The surface this nanobody covers is a patch of β-strands and adjoining loops on a DUF960 domain-containing protein from Staphylococcaceae. It mixes aromatic and aliphatic side chains with several acidic ones, and takes in the end of the chain.

Target sequence: MKKFTTKTINHLVPKNVQSTLFSLVEKREIEYSRLFNKKPDYLSVFSLKILPNEIKIIFTQEDPEFNQIMTIKNSEYFAIDKIYIFRDDKSDDSFLTMLTPEEY

Starting nanobody: EVQLVESGGGLVQPGGSLRLSCVGSGRILRIRSMGWYRQAPGQEPEFLARITFMGITDYADSVKGRFTISRDLAKSTVYLQMDYLKPEDTAVYYCNAELFTRGGEAWGQGTQVTVSS

Predicted starting complex, target first:
């Protein structure tokens, strides 16, 4: 899928974190579609807890309900603790857009 | 479930201005875009303007230059500023939300705009 981010995301969120979150969505899309032959929720919500050497990531979707918790290594502080990723299917291509709740 | 509530309609003289408001509530994170349509008696609904969740606007040629769509993200509100109103702008104006779910949309109740001397 094509991936888009806002200027705020690009400026404040480390690129490895951005890539991880997009990969989580793409994995969810593939795995759910394989099991159920339909798409999961277009809205992915990421709650982030930034610790000295790691980030705890809470990945949720509302419909169907989905929750996944994971931890990644991280040595960089950033001042964003919640991120949305939307799948938009309206265009010729489906794409993902990453933004903060304030930008929605 | 998304609910839309319109306001700002009324009676205005030709050449006048009105600002319509549409407040969204409920599951607003489901909204891909918000926009305005109008319908006069005996006519098909007419698209007027739309603004996407990323702020991209689109206008029908019939109102371009006279109507301006805008939003206030903090209030979940979309506005339609209508200037240089003409009698042919008389219609019921509807707020519409296009949802991210395929085929999903929500409509307001409509607000009457009447342009007459």
């Amino acid at each position: 899928m094509k991936k888009f981010t806002t200027k705020t995301i690009n400026h404040l969120v480390p690129k490895n974190v951005q890539s991880t979150l997009f990969s989580l969505v793409e994995k969810r899309e593939i795995e759910y579609s394989r099991l159920f032959n339909k798409k999961p929720d277009y809205l992915s919500v990421f709650s982030l807890k930034i610790l000295p050497n790691e980030i705890k990531i809470i990945f949720t979707q509302e419909d169907p309900e989905f929750n996944q918790i994971m931890t990644i290594k991280n040595s960089e502080y950033f001042a964003i603790d919640k991120i949305y990723i939307f799948r938009d299917d309206k265009s010729d291509d489906s794409f993902l857009t990453m933004l903060t709740p304030e930008e929605y | 479930e998304v609910q839309l509530v319109e306001s700002g309609g009324g009676l205005v003289q030709p050449g006048g201005s009105l600002r319509l408001s549409c407040v969204g509530s409920g599951r607003i994170l489901r909204i891909r875009s918000m926009g305005w349509y109008r319908q006069a008696p005996g006519q098909e609904p007419e698209f007027l303007a739309r603004i996407t969740f990323m702020g991209i606007t689109d206008y029908a040629d019939s109102v371009k230059g006279r109507f301006t769509i805008s939003r206030d993200l903090a209030k979940s509100t979309v506005y339609l500023q209508m200037d240089y109103l003409k009698p042919e702008d008389t219609a019921v104006y509807y707020c519409n939300a296009e949802l991210f779910t395929r085929g999903g949309e929500a409509w307001g109740q409509g607000t009457q705009v009447t342009v007459s001397s």

Residues are numbered sequentially along each chain, without an antibody numbering scheme. All structures are computed, and every effect on binding is a judgment drawn from a modelled interface, not a measurement.

The first trial makes Arg32→Lys/Phe100→Arg, in the binder's CDR1 and CDR3. The starting design has no reliable placement on the target, so neither old residue has known partners. The pair comes out behind in the prediction. The variant is no more firmly placed, and the two effects cannot be separated.

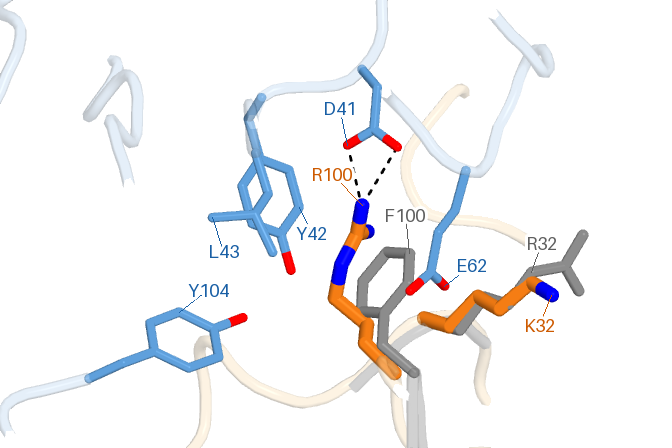
Arg32→Lys/Phe100→Arg, with the old binder laid onto the new pose and target Asp41, Tyr42, Leu43, Glu62 and Tyr104 drawn (old side chains gray, new orange, target blue). These views use one predicted model apiece and draw its polar contacts as dashes; the text counts only contacts that most of the models share.

Phe100→Val changes only the CDR3 position, whose contacts are still undefined. It is predicted to weaken binding. Losing the ring may cost packing surface, but there is no dependable pose to show this.

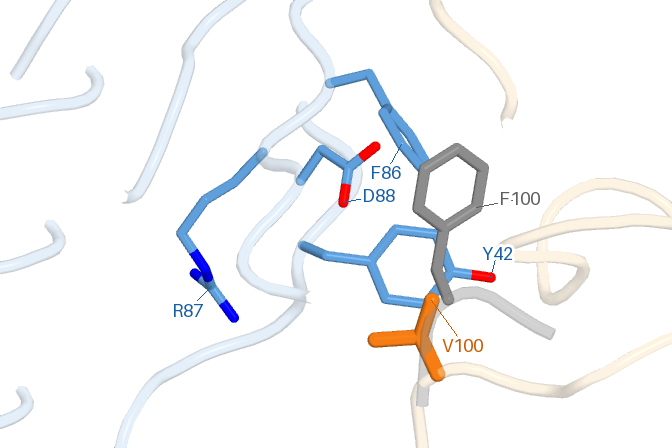
Phe100→Val, with target Tyr42, Phe86, Arg87 and Asp88.

Arg32→His replaces the long CDR1 cation, also without assigned partners, with a compact ring. This comes out ahead in the prediction and becomes the current lead. The binder now has a credible pose, with His32 hydrogen-bonding to target Asp88 and resting against Lys90. A mostly neutral imidazole plausibly serves the acid without repelling the lysine.

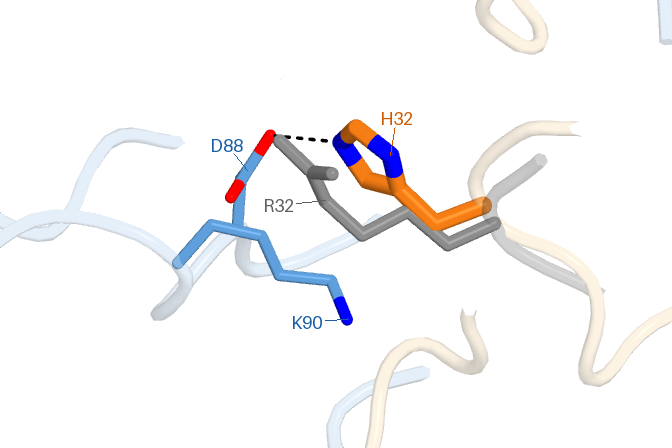
Arg32→His, with target Asp88 and Lys90.

Next comes Met34→Arg/Met54→Leu. Met34, in CDR1, makes no consistent contact with the target, while Met54, in CDR2, lies against target Thr97. Predicted binding strengthens greatly, and both substitutions are carried forward. Arg34 finds no regular partner either, and Leu54 only grazes target Thr6 and Leu99. Elsewhere, binder Arg27 gains a salt bridge to target Asp63, Phe100 settles against Asp88, and Arg30's hydrogen bond to Tyr42 gives way to one involving backbone. The benefit may therefore lie in how the loops sit, though this trial cannot divide the credit.

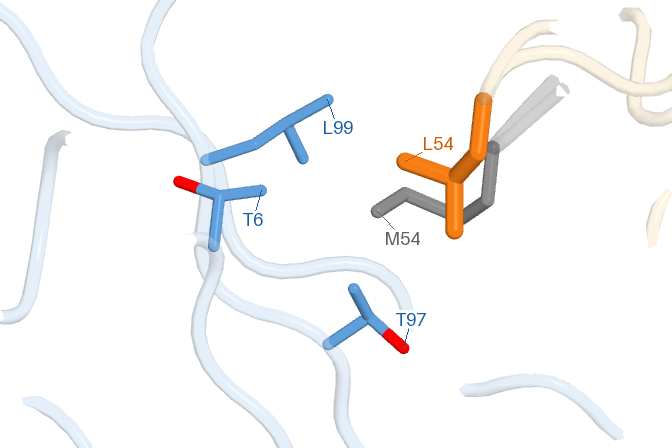
Met54→Leu, with target Thr6, Thr97 and Leu99.

Arg30→Tyr alters a CDR1 residue that forms salt bridges with target Asp41 and Glu62, lies against Tyr42 and makes a backbone hydrogen bond to it. The variant falls far behind in the prediction. Tyrosine hydrogen-bonds to Asp41 and contacts Tyr42 and Leu43, and binder Leu29 gains a backbone hydrogen bond to Tyr104. These apparently cannot replace a positive charge between the acids.

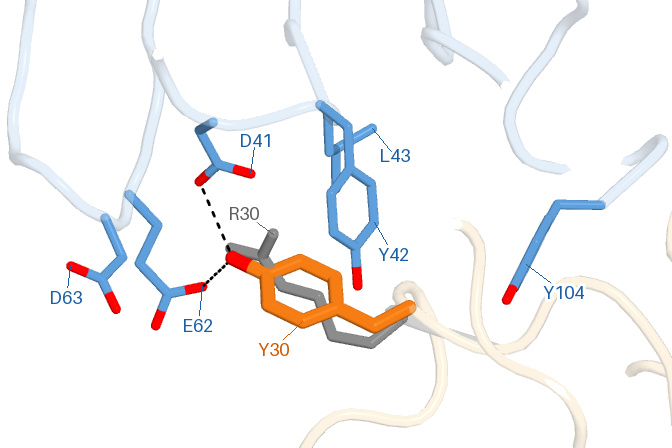
Arg30→Tyr, with target Asp41, Tyr42, Leu43 and Glu62.

Arg30→Leu puts an aliphatic side chain at that same site by Asp41, Glu62 and Tyr42. The prediction is for much weaker binding. Leucine keeps the packing and backbone bond with Tyr42, but the salt bridges go, as does binder Thr101's contact with that tyrosine. Both replacements point to charge as what this position needs.

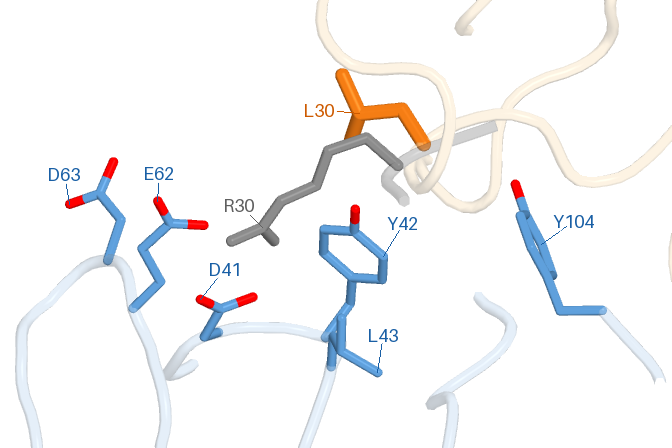
Arg30→Leu, with target Asp41, Tyr42 and Glu62.

Leu29→Tyr enlarges the neighbouring CDR1 residue, which nestles among target Leu43, Tyr84, Phe86 and Tyr104. It comes out far behind the current lead in the prediction. Tyrosine retains Leu43 and Tyr104, with a backbone hydrogen bond to the latter, and hydrogen-bonds to Glu62, but it leaves Tyr84 and Phe86. It is probably too long and polar for this hydrophobic site.

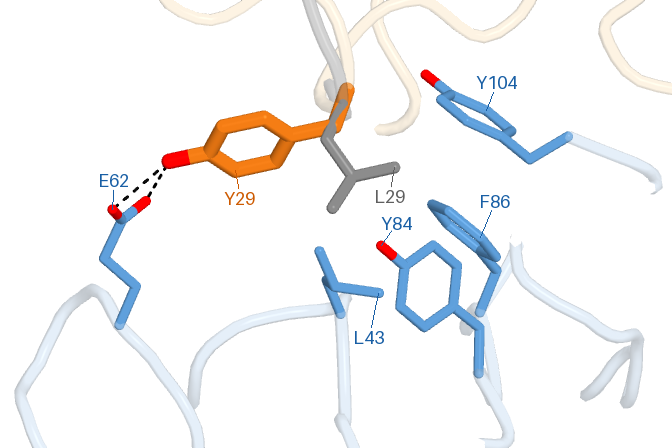
Leu29→Tyr, with target Leu43, Glu62, Tyr84, Phe86 and Tyr104.

Leu54→Trp adds bulk where CDR2 only brushes target Thr6 and Leu99. Modelled binding weakens sharply, and the binder loses its defined placement. There may be too little room for an indole.

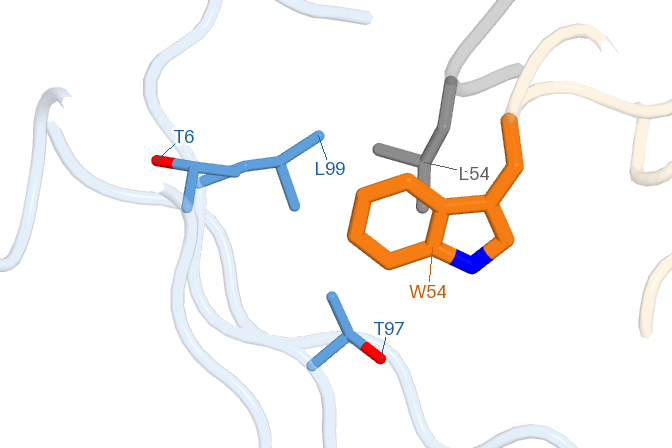
Leu54→Trp, with target Thr6, Thr97 and Leu99.

In CDR3, Leu99→Glu changes the binder's own Leu99, which makes only glancing contact with target Tyr42 and Lys90. The prediction is essentially level, so leucine stays. Glutamate makes a backbone hydrogen bond to Lys90 but no salt bridge, suggesting that this side chain contributes little.

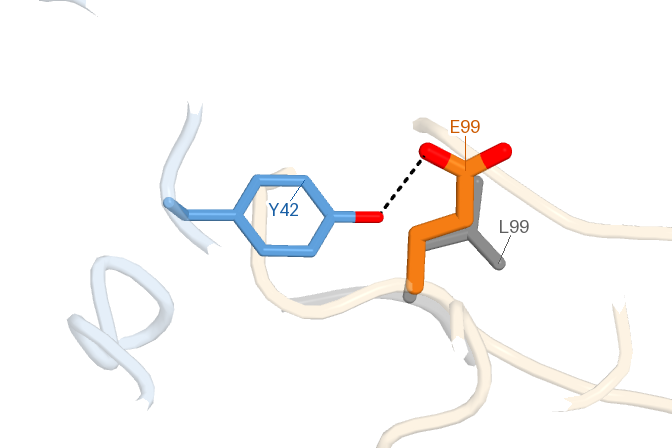
Binder Leu99→Glu, with target Tyr42.

Phe53→Met removes a CDR2 ring that sits against target Thr97, Leu99 and Tyr104. This is predicted to weaken binding. Methionine keeps Thr97 and Tyr104 and reaches Phe86, but loses Leu99, and binder Arg102 drops its hydrogen bond to the backbone of target Ser91. A flexible chain likely covers this patch less well than a flat ring.

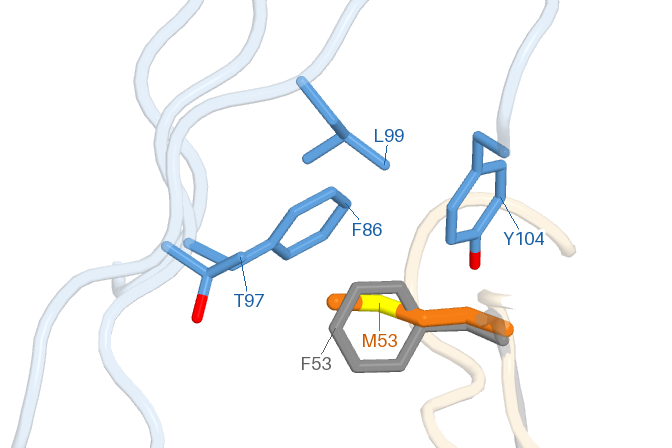
Phe53→Met, with target Phe86, Thr97, Leu99 and Tyr104.

Ile31→Met concerns a CDR1 residue that meets target Tyr104 through a backbone hydrogen bond. The variant comes out ahead in the prediction and takes over as the current lead. Methionine makes the same bond, so the contacts do not explain the gain. Removing the β-branch might ease the loop's conformation.

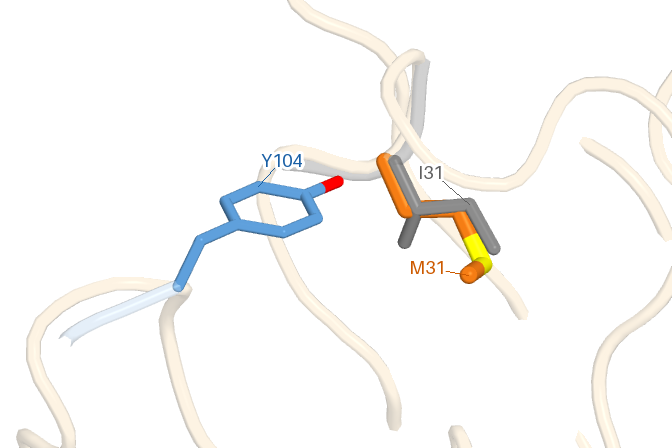
Ile31→Met, with target Tyr104.

Phe53→Leu/Leu99→Ser combines a change to the ring over target Thr97, Leu99 and Tyr104 with one to the CDR3 residue skimming Tyr42 and Lys90. Together they are predicted to weaken binding greatly, leaving no trustworthy pose. Earlier trials make the missing ring the likelier cause, but neither substitution is isolated here.

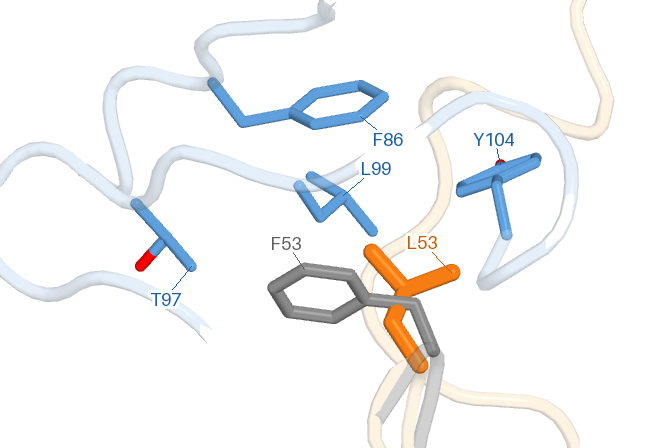
Phe53→Leu, with the variant laid onto the earlier pose beside target Phe86, Thr97, Leu99 and Tyr104.

Phe100→Tyr/Arg102→Ile changes CDR3 twice. Phe100 lies against target Tyr42, Phe86 and Asp88, and its main chain hydrogen-bonds to that of Asp89 and Lys90. Arg102 packs against Asp92 and forms a salt bridge with it. The prediction puts this pair far behind, with the binder's position uncertain. A crowded hydroxyl, the lost charge or both could be responsible.

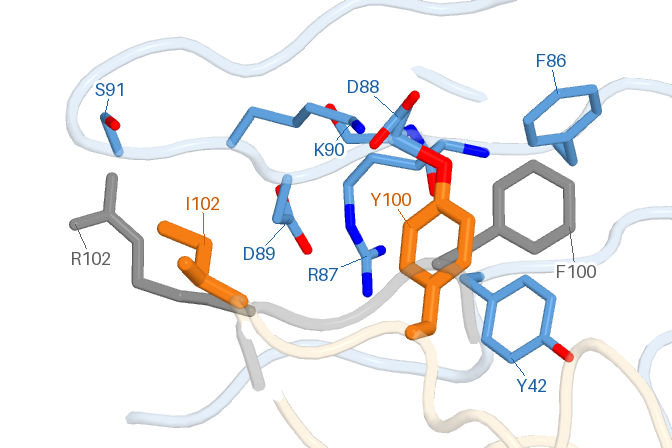
Phe100→Tyr/Arg102→Ile, with target Tyr42, Phe86, Asp88, Asp89 and Lys90.

Ile28→Val trims a CDR1 residue whose link to the target is a backbone hydrogen bond with Tyr104. Predicted binding is about unchanged, and isoleucine is retained. Valine preserves the bond, so the extra methyl group seems dispensable.

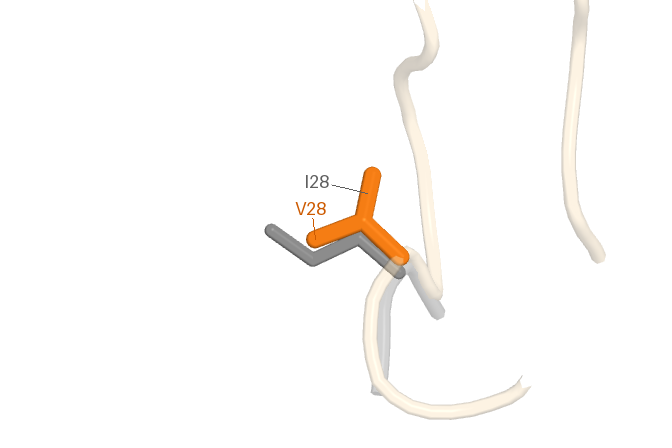
Ile28→Val, with no target residue near enough to be drawn.

Met31→Ile/His32→Arg restores the starting CDR1 residues, where Met31 has its backbone bond to target Tyr104 and His32 engages Asp88 and Lys90. The result is far behind in the prediction. Ile31 keeps the bond, and Arg32 forms a salt bridge with Asp88 but brings its charge close to Lys90. Binder Phe53 loses Thr97, Phe100 loses its main-chain bond to Asp89, and Arg30's backbone bond to Tyr42 is exchanged for another hydrogen bond. Repulsion from Lys90 may shift the binder, although both reversals probably contribute, since each undoes an earlier gain.

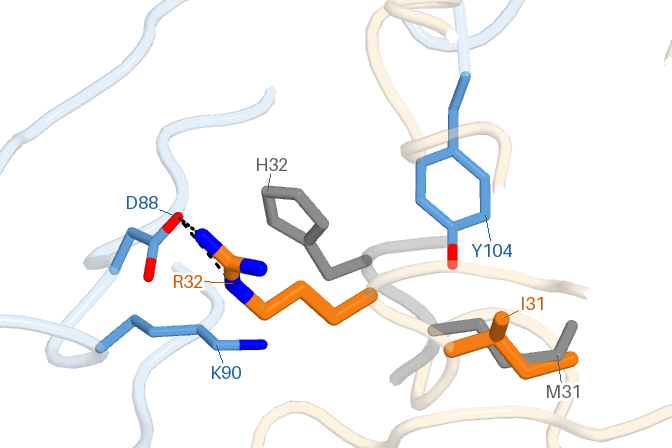
Met31→Ile/His32→Arg, with target Asp88, Lys90 and Tyr104.

Leu54→Met returns methionine to CDR2, where leucine now lightly touches target Thr6, Thr97 and Leu99. This is predicted to weaken binding by a wide margin. Methionine makes the same faint contacts, which leaves the loss unexplained. It does suggest that Leu54 mattered in the earlier paired gain, perhaps by shaping the loop, while Arg34's share remains unknown.

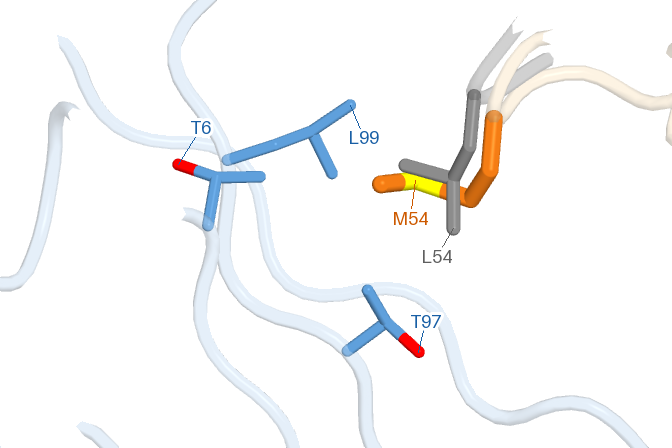
Leu54→Met, with target Thr6, Thr97 and Leu99.

Phe53→Val puts a small branched side chain in place of the ring on target Thr97, Leu99 and Tyr104. It comes out far behind in the prediction, and the pose becomes unreliable. Valine is probably too short to span the patch, consistent with the setbacks for methionine and the leucine-containing pair.

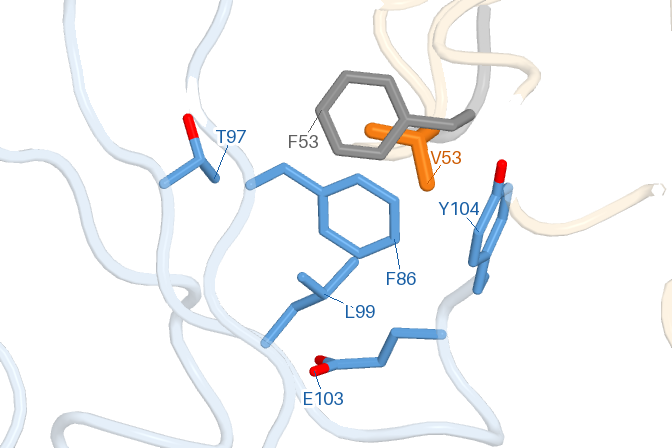
Phe53→Val, with target Phe86, Thr97, Leu99 and Tyr104.

The best design overall carries Ile31→Met/Arg32→His/Met34→Arg/Met54→Leu. It stands far ahead of the start in the prediction, though its modelled interface is only moderately certain.

Final nanobody: EVQLVESGGGLVQPGGSLRLSCVGSGRILRMHSRGWYRQAPGQEPEFLARITFLGITDYADSVKGRFTISRDLAKSTVYLQMDYLKPEDTAVYYCNAELFTRGGEAWGQGTQVTVSS

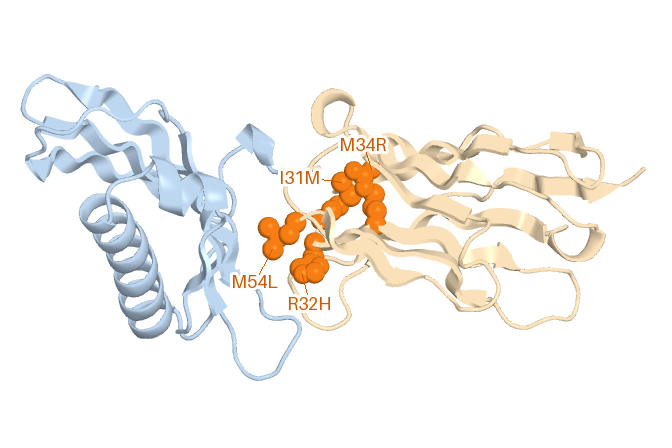
The final complex, target pale blue and binder pale orange, with side chains that differ from the start as orange spheres.

The predictions favor a binder that pairs positive charge with this target's acids and fits hydrophobic side chains closely to its nonpolar patches. In CDR1, that means arginine at 30 for target Asp41 and Glu62, leucine at 29 against Leu43, Tyr84 and Tyr104, and histidine at 32 beside Asp88 and Lys90. Positions 28 and 31 hold Tyr104 by backbone hydrogen bonds, with methionine preferred at 31. CDR2 does best with phenylalanine at 53, over target Thr97, Leu99 and Tyr104, and leucine at 54. In CDR3, phenylalanine is favored at 100, against Tyr42, Phe86 and Asp88.

Other modelled contacts are not tested individually: binder Arg27 with target Glu62 and Asp63, Glu98 with Lys90, Thr101 with Tyr42, Arg102 with Asp92, and framework Leu73 with Glu103 and Tyr104. Binder positions 28 and 99 each tolerate the one single substitution tried. The predictions argue against neutralizing position 30, putting tyrosine at 29, placing a long cation at 32 next to target Lys90, giving up the ring at 53, or using methionine or tryptophan at 54.